# Side-chain edits in a minibinder against a shrimp kinase-like protein

The target was the mitogen-activated protein kinase 11-like protein of Penaeus vannamei.

Target sequence: MAEYLKRTKGWRPSFLGRGAFGVVNLVSNGQEKLVVKLIDRLEERSFLREARALSKVSGVDGLQQVEAVVLDHEYFIIISQFAGASLGVSVEKQQVSPAQLEAALDQVCAALKRMHKAGVTHLDLHRDNVCLLLEEERVQATLIDLGLSRFEAEQHFEENQQADRRAYRKLGVEMKAVLEQGPAAEDEGHRKGKERRKKGKAKEAKKKLSR

Starting minibinder: NLAILVDVTARRGDKTFTVRVVMTINRDRGSNIARALAFPSDDDGSDVIALAFRVTVNDDDDDASVTVESDDDDLEVDASVSVSDDPDEVLRRL

Computed backbone of the complex, before any changes:
């Protein structure tokens, strides 16, 4: 996996972690950051589920934004925008204020509602599947890792929505408790999550399609 | 949302790279940029190419244009583009 990414000319990989079905790397060219998830070709069913979920939430605020899905002979590849460090790590390291945590949790709730309106349930919502961008006075929360998602067309959608709501409430209680404890309670500062951002250099080569 | 399937053939010298790229684009934006890192089909140790896809969608849905860009001057890129208003159908064809 790491050697495959070394062939990305001008872009340097850094291991971020393992998602539900694959290895996640941050890829940077010094000015831009993209998150690259490599999924083994043998995991086609899992890849298609994740890709479908990401397609349904494309353009939805607070959800992981996919730039492209690439079908290569070795891997299924999901390329996404960098969305910041994990919520769990940020809280454990006291990098957010109580007010910032409340704002982030409100954004997670709103994003979850938008996700459900798009016909998708997350079903894996926890501290490491929320990413935060921290910009001076603001916080921006993004839900990531849609690999366990289930869709409105599938059975049990209403029950799955309730499961997401329970996970959200649990998340809120847990993160507020961890923030209150302070950094002495946790000595492992694991940075986890799929941090995704994309931009690259471009040279024009044009094609046009019309129906 | 629109689904855009791009079958890319890229050539550098005697080497040919083929990849399939799928994008989903929100119609409300009119113009979108997506990035892809295209990897070679064969493992020959050559560099991976970075492609950018600029997609423009008309208000009246008549037309969507896709421009493929590369930061590699030695790369010749041909692309076949398909546009669909059903992303699930496009993913099923994979």
């Amino acid at each position: 996996m790491a050697e495959y990414l070394k062939r990305t000319k001008g872009w340097r990989p850094s291991f971020l972690g393992r998602g539900a079905f694959g290895v996640v790397n941050l890829v940077s060219n010094g000015q831009e950051k993209l998150v690259v998830k490599l999924i083994d070709r043998l995991e086609e069913r899992s890849f298609l589920r994740e890709a479908r979920a990401l397609s349904k939430v494309s353009g939805v605020d607070g959800l992981q934004q996919v730039e492209a899905v690439v079908l290569d002979h070795e891997y299924f590849i999901i390329i996404s925008q960098f969305a910041g460090a994990s919520l769990g790590v940020s809280v454990e390291k006291q990098q957010v204020s109580p007010a910032q945590l409340e704002a982030a949790l409100d954004q997670v709730c709103a994003a979850l509602k938008r996700m459900h309106k798009a016909g998708v349930t997350h079903l894996d919502l926890h501290r490491d599947n929320v990413c935060l961008l921290l910009e001076e006075e603001r916080v921006q929360a993004t839900l990531i890792d849609l690999g366990l998602s289930r869709f409105e067309a599938e059975q049990h959608f209403e029950e799955n929505q309730q499961a997401d709501r329970r996970a959200y409430r649990k998340l809120g209680v847990e993160m507020k408790a961890v923030l209150e404890q302070g950094p002495a309670a946790e000595d492992e500062g694991h940075r986890k999550g799929k941090e995704r951002r994309k931009k690259g250099k471009a040279k024009e080569a044009k094609k046009k399609l019309s129906r | 949302n629109l689904a855009i399937l791009v079958d890319v053939t890229a050539r550098r010298g005697d080497k040919t790279f083929t990849v399939r790229v799928v994008m989903t684009i929100n119609r409300d934006r009119g113009s979108n940029i997506a990035r892809a890192l295209a990897f070679p089909s064969d493992d020959d140790g050559s560099d991976v190419i970075a492609l950018a896809f600029r997609v423009t969608v008309n208000d009246d849905d008549d037309d969507a244009s896709v421009t493929v860009e590369s930061d590699d001057d030695d790369l010749e890129v041909d692309a076949s583009v398909s546009v669909s208003d059903d992303p699930d159908e496009v993913l099923r064809r994979l």

All structures and binding effects reported here were computed, and none were measured.

## Trial 1: E69Q

Once E69Q was made, the predicted interaction was undermined. Binder Glu69, in strand 5, had no stable target contact, yet replacing its acid with an amide left the complex without a reliable pose. The contacts did not explain this, and the starting sequence was kept.

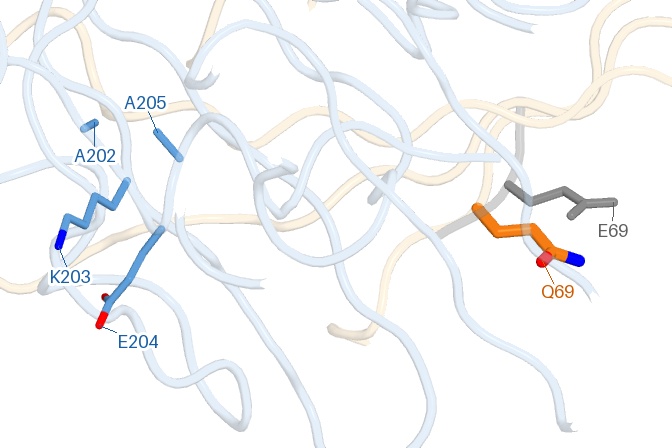
E69Q near target Ala202 to Ala205, with the old side chain in gray, the new one in orange and target residues in blue. Here and below, any dashes link polar atoms that lie close in one sampled model; a bond that most other predictions lack is treated as absent in the text.

## Trial 2: E69D/V81P

With E69D/V81P, the binder was expected to bind worse. Neither binder Glu69 nor Val81, in strand 6, had held a steady contact, and the variant could not be placed reliably. Proline removes a backbone hydrogen-bond donor and may have disturbed the sheet, but its effect was not isolated.

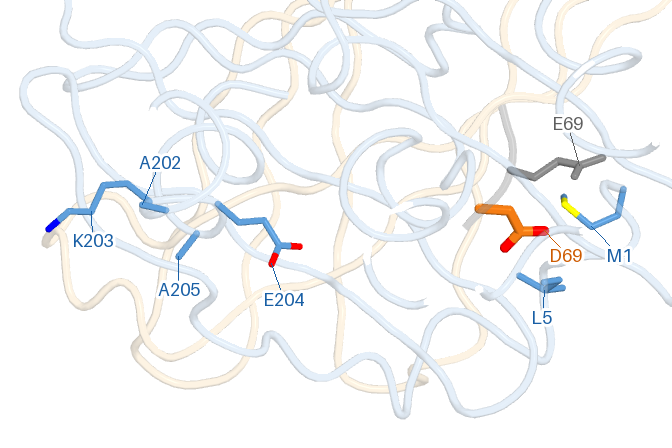
E69D with target Met1, Leu5 and Ala202 to Ala205.

## Trial 3: V21Y/V48L

The sequence containing V21Y/V48L was predicted to bind more loosely. Binder Val21, in strand 2, had grazed target Ala68 to Val70, while the loop residue Val48 had rested against target Arg7 and Thr8. Both replacements were larger, so crowding was possible, but no dependable pose emerged to show it.

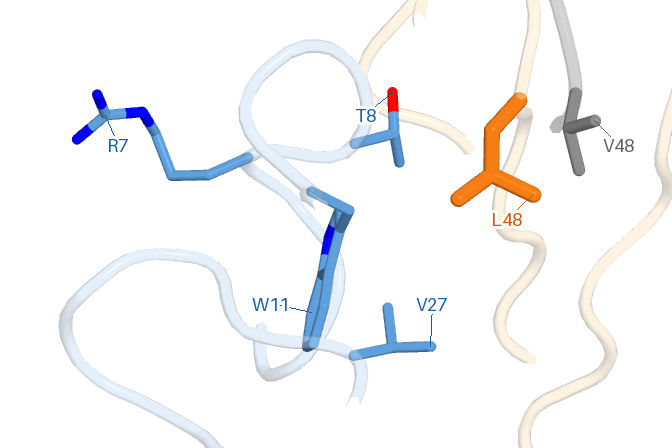
V48L with target Arg7, Thr8, Trp11 and Val27.

## Trial 4: V22L/M23L

V22L/M23L strengthened the modelled interaction and gave the best design so far. The pose shifted, but binder Leu22 kept the backbone hydrogen bond that paired strand 2 with target Val69. Binder Met23 had only brushed target Glu67, whereas Leu23 settled against target Ala68. This nonpolar contact plausibly reinforced the strand pairing, although the edits were not tested separately.

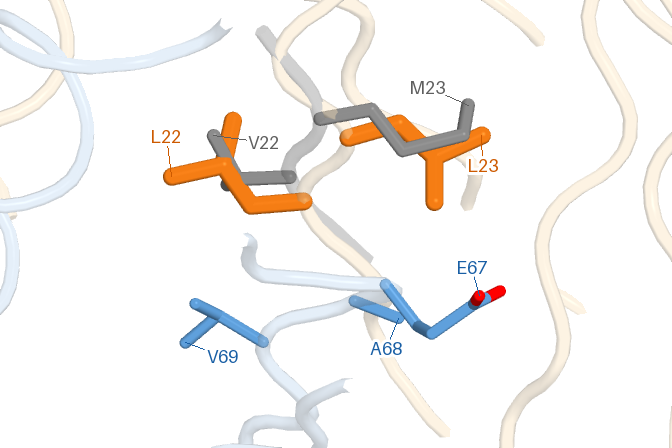
V22L/M23L with target Glu67, Ala68 and Val69.

## Trial 5: T24W/I25V

With T24W/I25V, the binder was expected to bind better, and both edits were carried forward. In strand 2, binder Thr24 had lain against target Ser55. Trp24 reached target Ala51, Ser55, Val66 and Val69, its broad ring spanning a largely nonpolar patch between helix and strand. Binder residue 25 had no steady contact before or after, making tryptophan the likelier, though unproven, contributor.

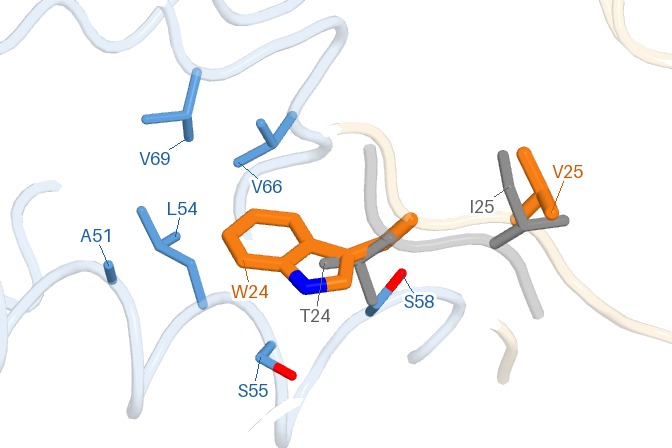
T24W/I25V with target Ala51, Leu54, Ser55, Ser58, Val66 and Val69.

## Trial 6: L23G/P87T

The L23G/P87T sequence was predicted to bind far more loosely than the best design so far, and its placement was uncertain. Glycine removed the binder side chain that had met target Ala68 and may have made strand 2 too flexible. Binder Pro87, in the helix, had only skimmed target Ser55, but its replacement could also have mattered.

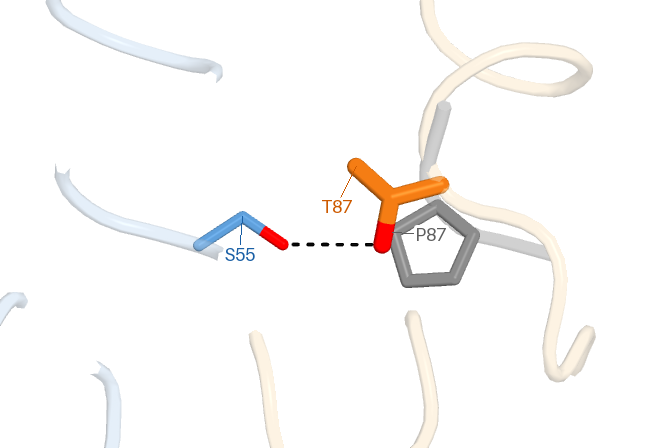
P87T with target Ser55.

## Trial 7: R35M/D71T

Once R35M/D71T was introduced, the predicted interaction was severely undermined. Binder Arg35, in strand 3, had formed a salt bridge with target Glu32, despite lying near the similarly charged target Arg7. Met35 kept the backbone hydrogen bond to target Glu67 and contacted Arg7, Thr8 and Trp11, but could not form the bridge.

In a binder loop, Thr71 lay closer against target Leu5 and Lys9 than Asp71 had, while binder Trp24 lost target Ala51. The added packing apparently did not offset the losses.

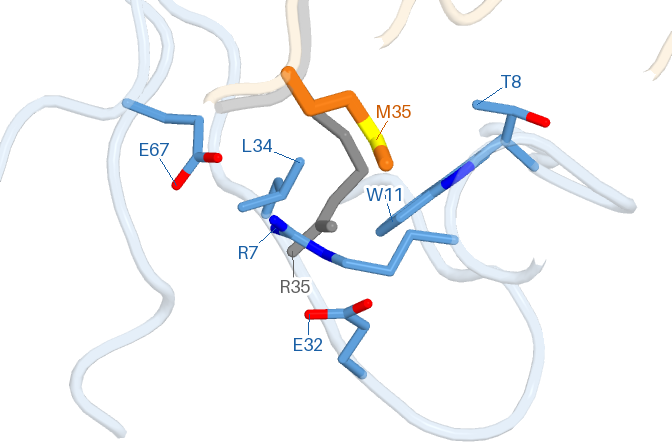
R35M with target Arg7, Thr8, Trp11, Glu32, Leu34 and Glu67.

## Trial 8: A36F/E69Y

With A36F/E69Y, the binder was expected to bind worse. Binder Ala36, in strand 3, had lightly touched target Ala68, Val70 and Ile79. Phe36 instead met target Tyr4, Thr8 and Trp11, and binder Tyr69 reached target Met1.

The pose shifted, bringing binder Val19, Val21 and Val48 against target Asp72, Val70 and Pro13, respectively. Binder Arg20, Trp24 and Phe39 lost their respective packing with target Leu71, Ala51 and Ile77, suggesting that the new rings were accommodated at the expense of the existing fit.

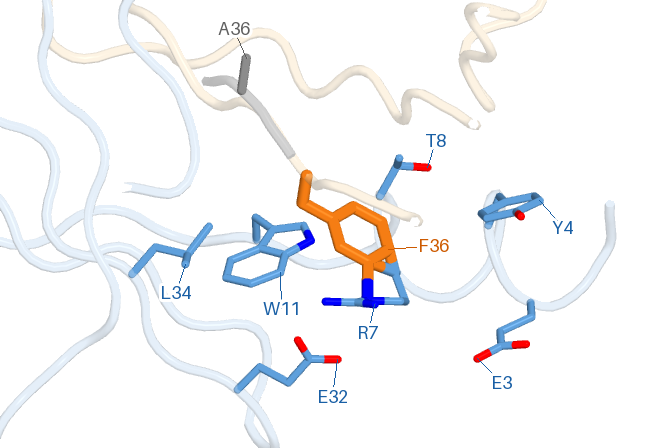
A36F, with the old binder laid onto the new pose, near target Tyr4, Thr8 and Trp11.

## Trial 9: A50L/L91V

The sequence containing A50L/L91V bound more loosely in the prediction. In binder strand 4, Leu50 met target Trp11, whereas Ala50 had met Thr8. In the binder helix, the shorter Val91 still contacted target Ala51 and Arg52. The pose moved and binder Trp24 left target Ala51, so these size changes may have impaired the fit despite remaining hydrophobic.

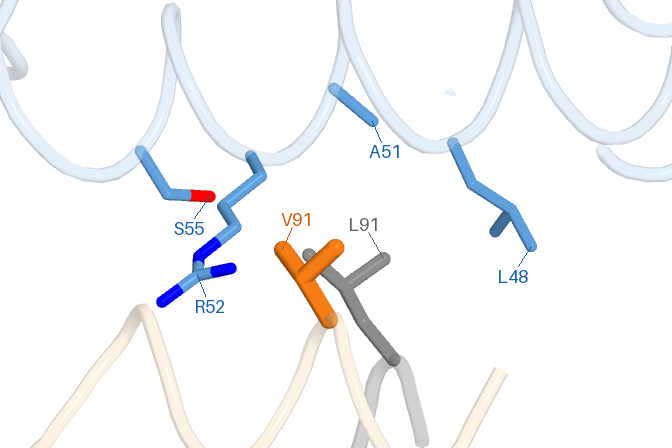
L91V with target Leu48, Ala51, Arg52 and Ser55.

## Trial 10: I33V/L37K

After I33V/L37K, both in strand 3, the predicted interaction was roughly preserved, and the edits were not retained. Binder Val33 lacked the contact Ile33 had made with target Tyr4. Binder Leu37 had nestled against target Trp11, Val27 and Ile79. Lys37 kept Trp11, reached Leu34, and took over from binder Arg35 both the salt bridge to target Glu32 and the backbone hydrogen bond to Glu67.

In the shifted pose, binder Asn26 and Arg29 gained hydrogen bonds to target Ser58 and Gly59, and binder Val21 met target Val70, while binder Trp24 lost target Ala51. These exchanges appeared to cancel out.

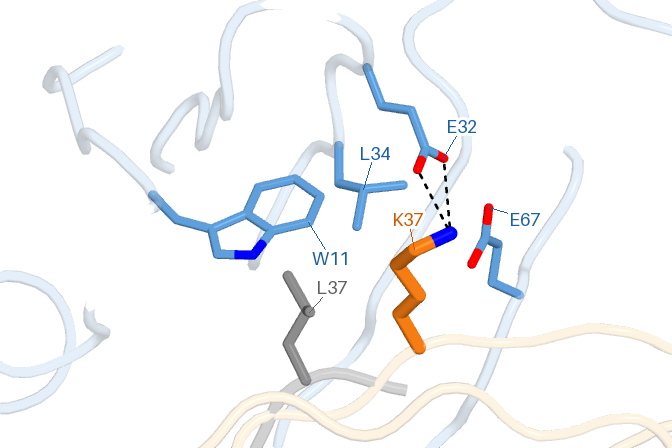
L37K, with the old binder laid onto the new pose, near target Trp11, Glu32, Leu34 and Glu67.

## Trial 11: L22E/R35E

With L22E/R35E, the binder was expected to bind much worse, and no reliable pose was found. One new acid sat where the binder paired with target Val69, and the other replaced the partner of target Glu32. Repulsion from Glu32 and the cost of burying a charge were both plausible causes.

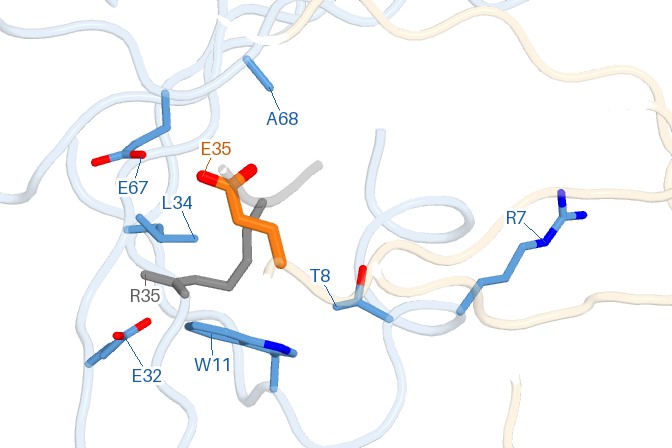
R35E with target Arg7, Trp11, Glu32 and Glu67.

## Trial 12: A36V/F53Y

The A36V/F53Y sequence was predicted to bind more loosely. Binder Val36, like alanine, only grazed target Ala68, Val70 and Ile79, and binder residue 53, in strand 4, still had no stable contact. Binder Trp24 lost target Ala51, but the contacts otherwise explained little.

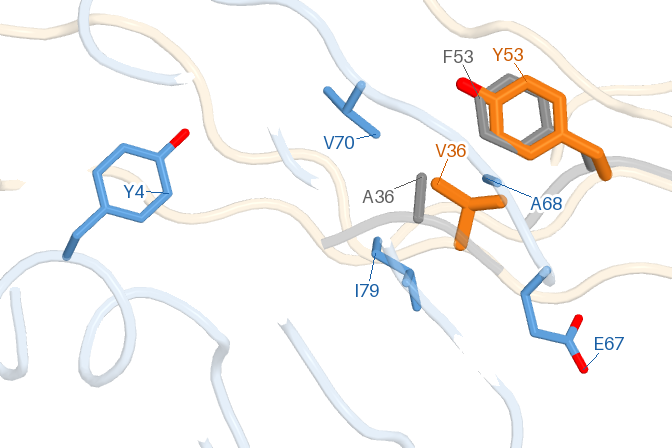
A36V/F53Y with target Tyr4, Glu67, Ala68, Val70 and Ile79.

## Trial 13: A34F

Once A34F was made, the predicted interaction was greatly strengthened, and this became the best design so far. Binder Ala34, in strand 3, had scarcely reached target Glu67, whereas Phe34 lay against it. Binder Leu37 also gained target Leu34, and binder Ala50 gained target Trp11, although binder Asp71 approached the similarly charged target Glu32.

The improvement belonged to this single edit. The ring probably covered the nonpolar stem of the glutamate and helped seat the neighbouring strands.

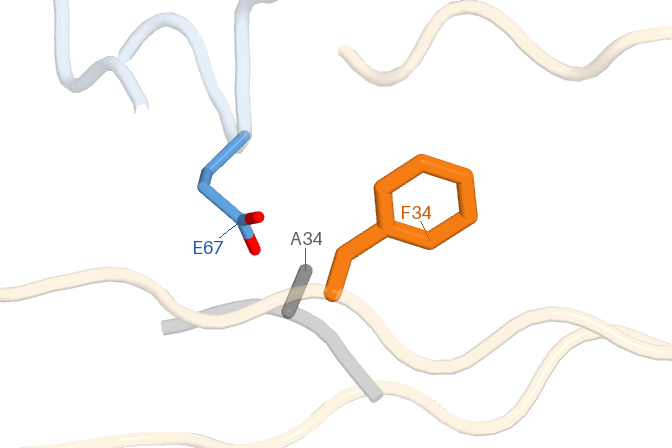
A34F with target Glu67.

## Trial 14: S41D/P87D

With S41D/P87D, the binder was expected to bind far worse. The binder's loop Ser41 and helical Pro87 had made marginal contact with target His73 and Ser55, respectively, and the aspartates formed hydrogen bonds to those same residues.

The pose shifted, bringing binder Ile33 and Ala52 against target Tyr4 and binder Leu37 against target Ile79. However, binder Trp24 and Asp88 lost their packing with target Ala51 and Arg52. The new bonds may not have repaid these losses and the cost of stripping water from the acids.

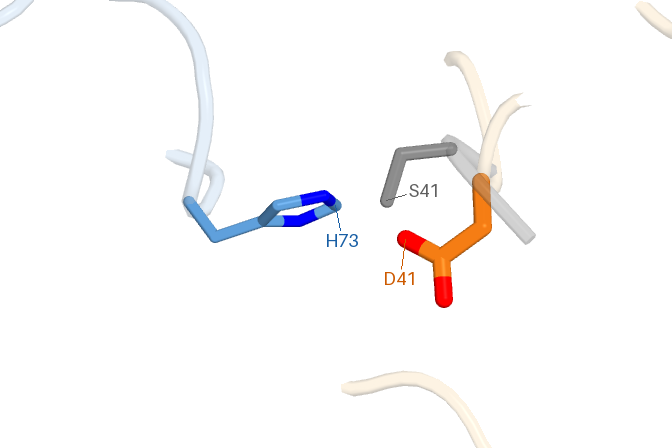
S41D, with the old binder laid onto the new pose, near target His73.

## Trial 15: E69S/L94M

The sequence containing E69S/L94M was predicted to bind more loosely. Binder Ser69, like the glutamate, had no steady contact. At the binder's C-terminus, Met94 kept the contact Leu94 had made with target Leu71, but binder Leu91 lost target Leu48. The more flexible methionine may have anchored the helix less well, though its effect was not isolated.

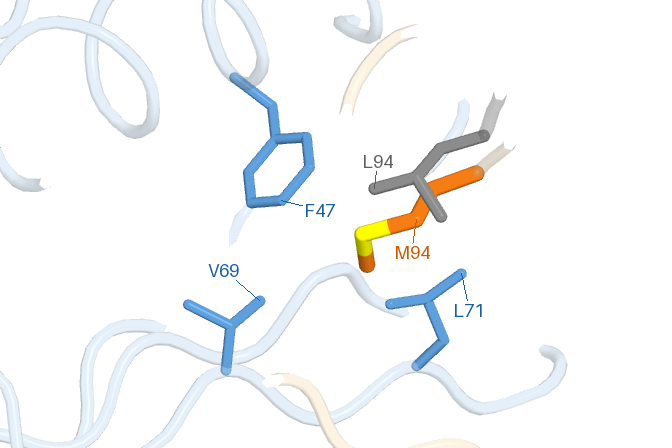
L94M with target Phe47, Val69 and Leu71.

## Trial 16: F17Y/L94M

After F17Y/L94M, the modelled interaction was sharply undermined. Binder residue 17, in strand 2, had no stable contact in either form. Binder Met94 again met target Leu71, and binder Leu91 again lost target Leu48. Binder Trp24 also traded target Ala51 for Ser58, but the contacts did not clearly account for so large a decline.

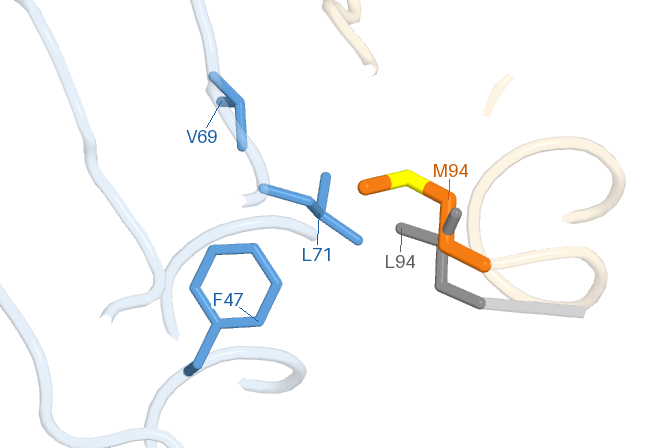
L94M with target Phe47, Val69 and Leu71.

## Final design and target preferences

The best design overall came from trial 13 and carried V22L/M23L/T24W/I25V/A34F. It had a confidently modelled interface and was predicted to bind far better than the starting design.

Final sequence: NLAILVDVTARRGDKTFTVRVLLWVNRDRGSNIFRALAFPSDDDGSDVIALAFRVTVNDDDDDASVTVESDDDDLEVDASVSVSDDPDEVLRRL

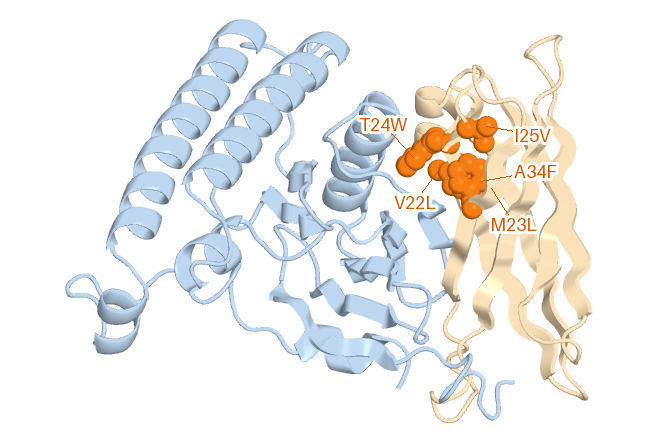
The final complex, with the target in pale blue, the binder in pale orange and side chains that differ from the start as orange spheres.

The predictions favored a binder strand paired through the backbones of Arg20 and Leu22 with target Leu71 and Val69. Around it, they favored leucine at binder position 23 against target Ala68, tryptophan at 24 across target Ala51, Leu54, Ser55, Val66 and Val69, and, most clearly, phenylalanine at 34 against target Glu67.

Target Glu32 appeared to suit a positive partner, supplied by binder Arg35 or, in one comparable variant, Lys37. Target Trp11 was covered by the nonpolar binder residues Leu37, Val48 and Ala50. At the binder's helical end, Asp88 paired with target Arg52, Leu91 met target Leu48 and Ala51, and Leu94 met target Leu71.

The predictions disfavored variants with glycine at binder position 23, new acids at 22, 35, 41 or 87, larger residues at 36, or methionine at 94, though each was tested only alongside another edit. They also favored keeping binder Glu69, for reasons the contacts did not reveal. Added contacts were generally not favored when they came at the expense of established packing.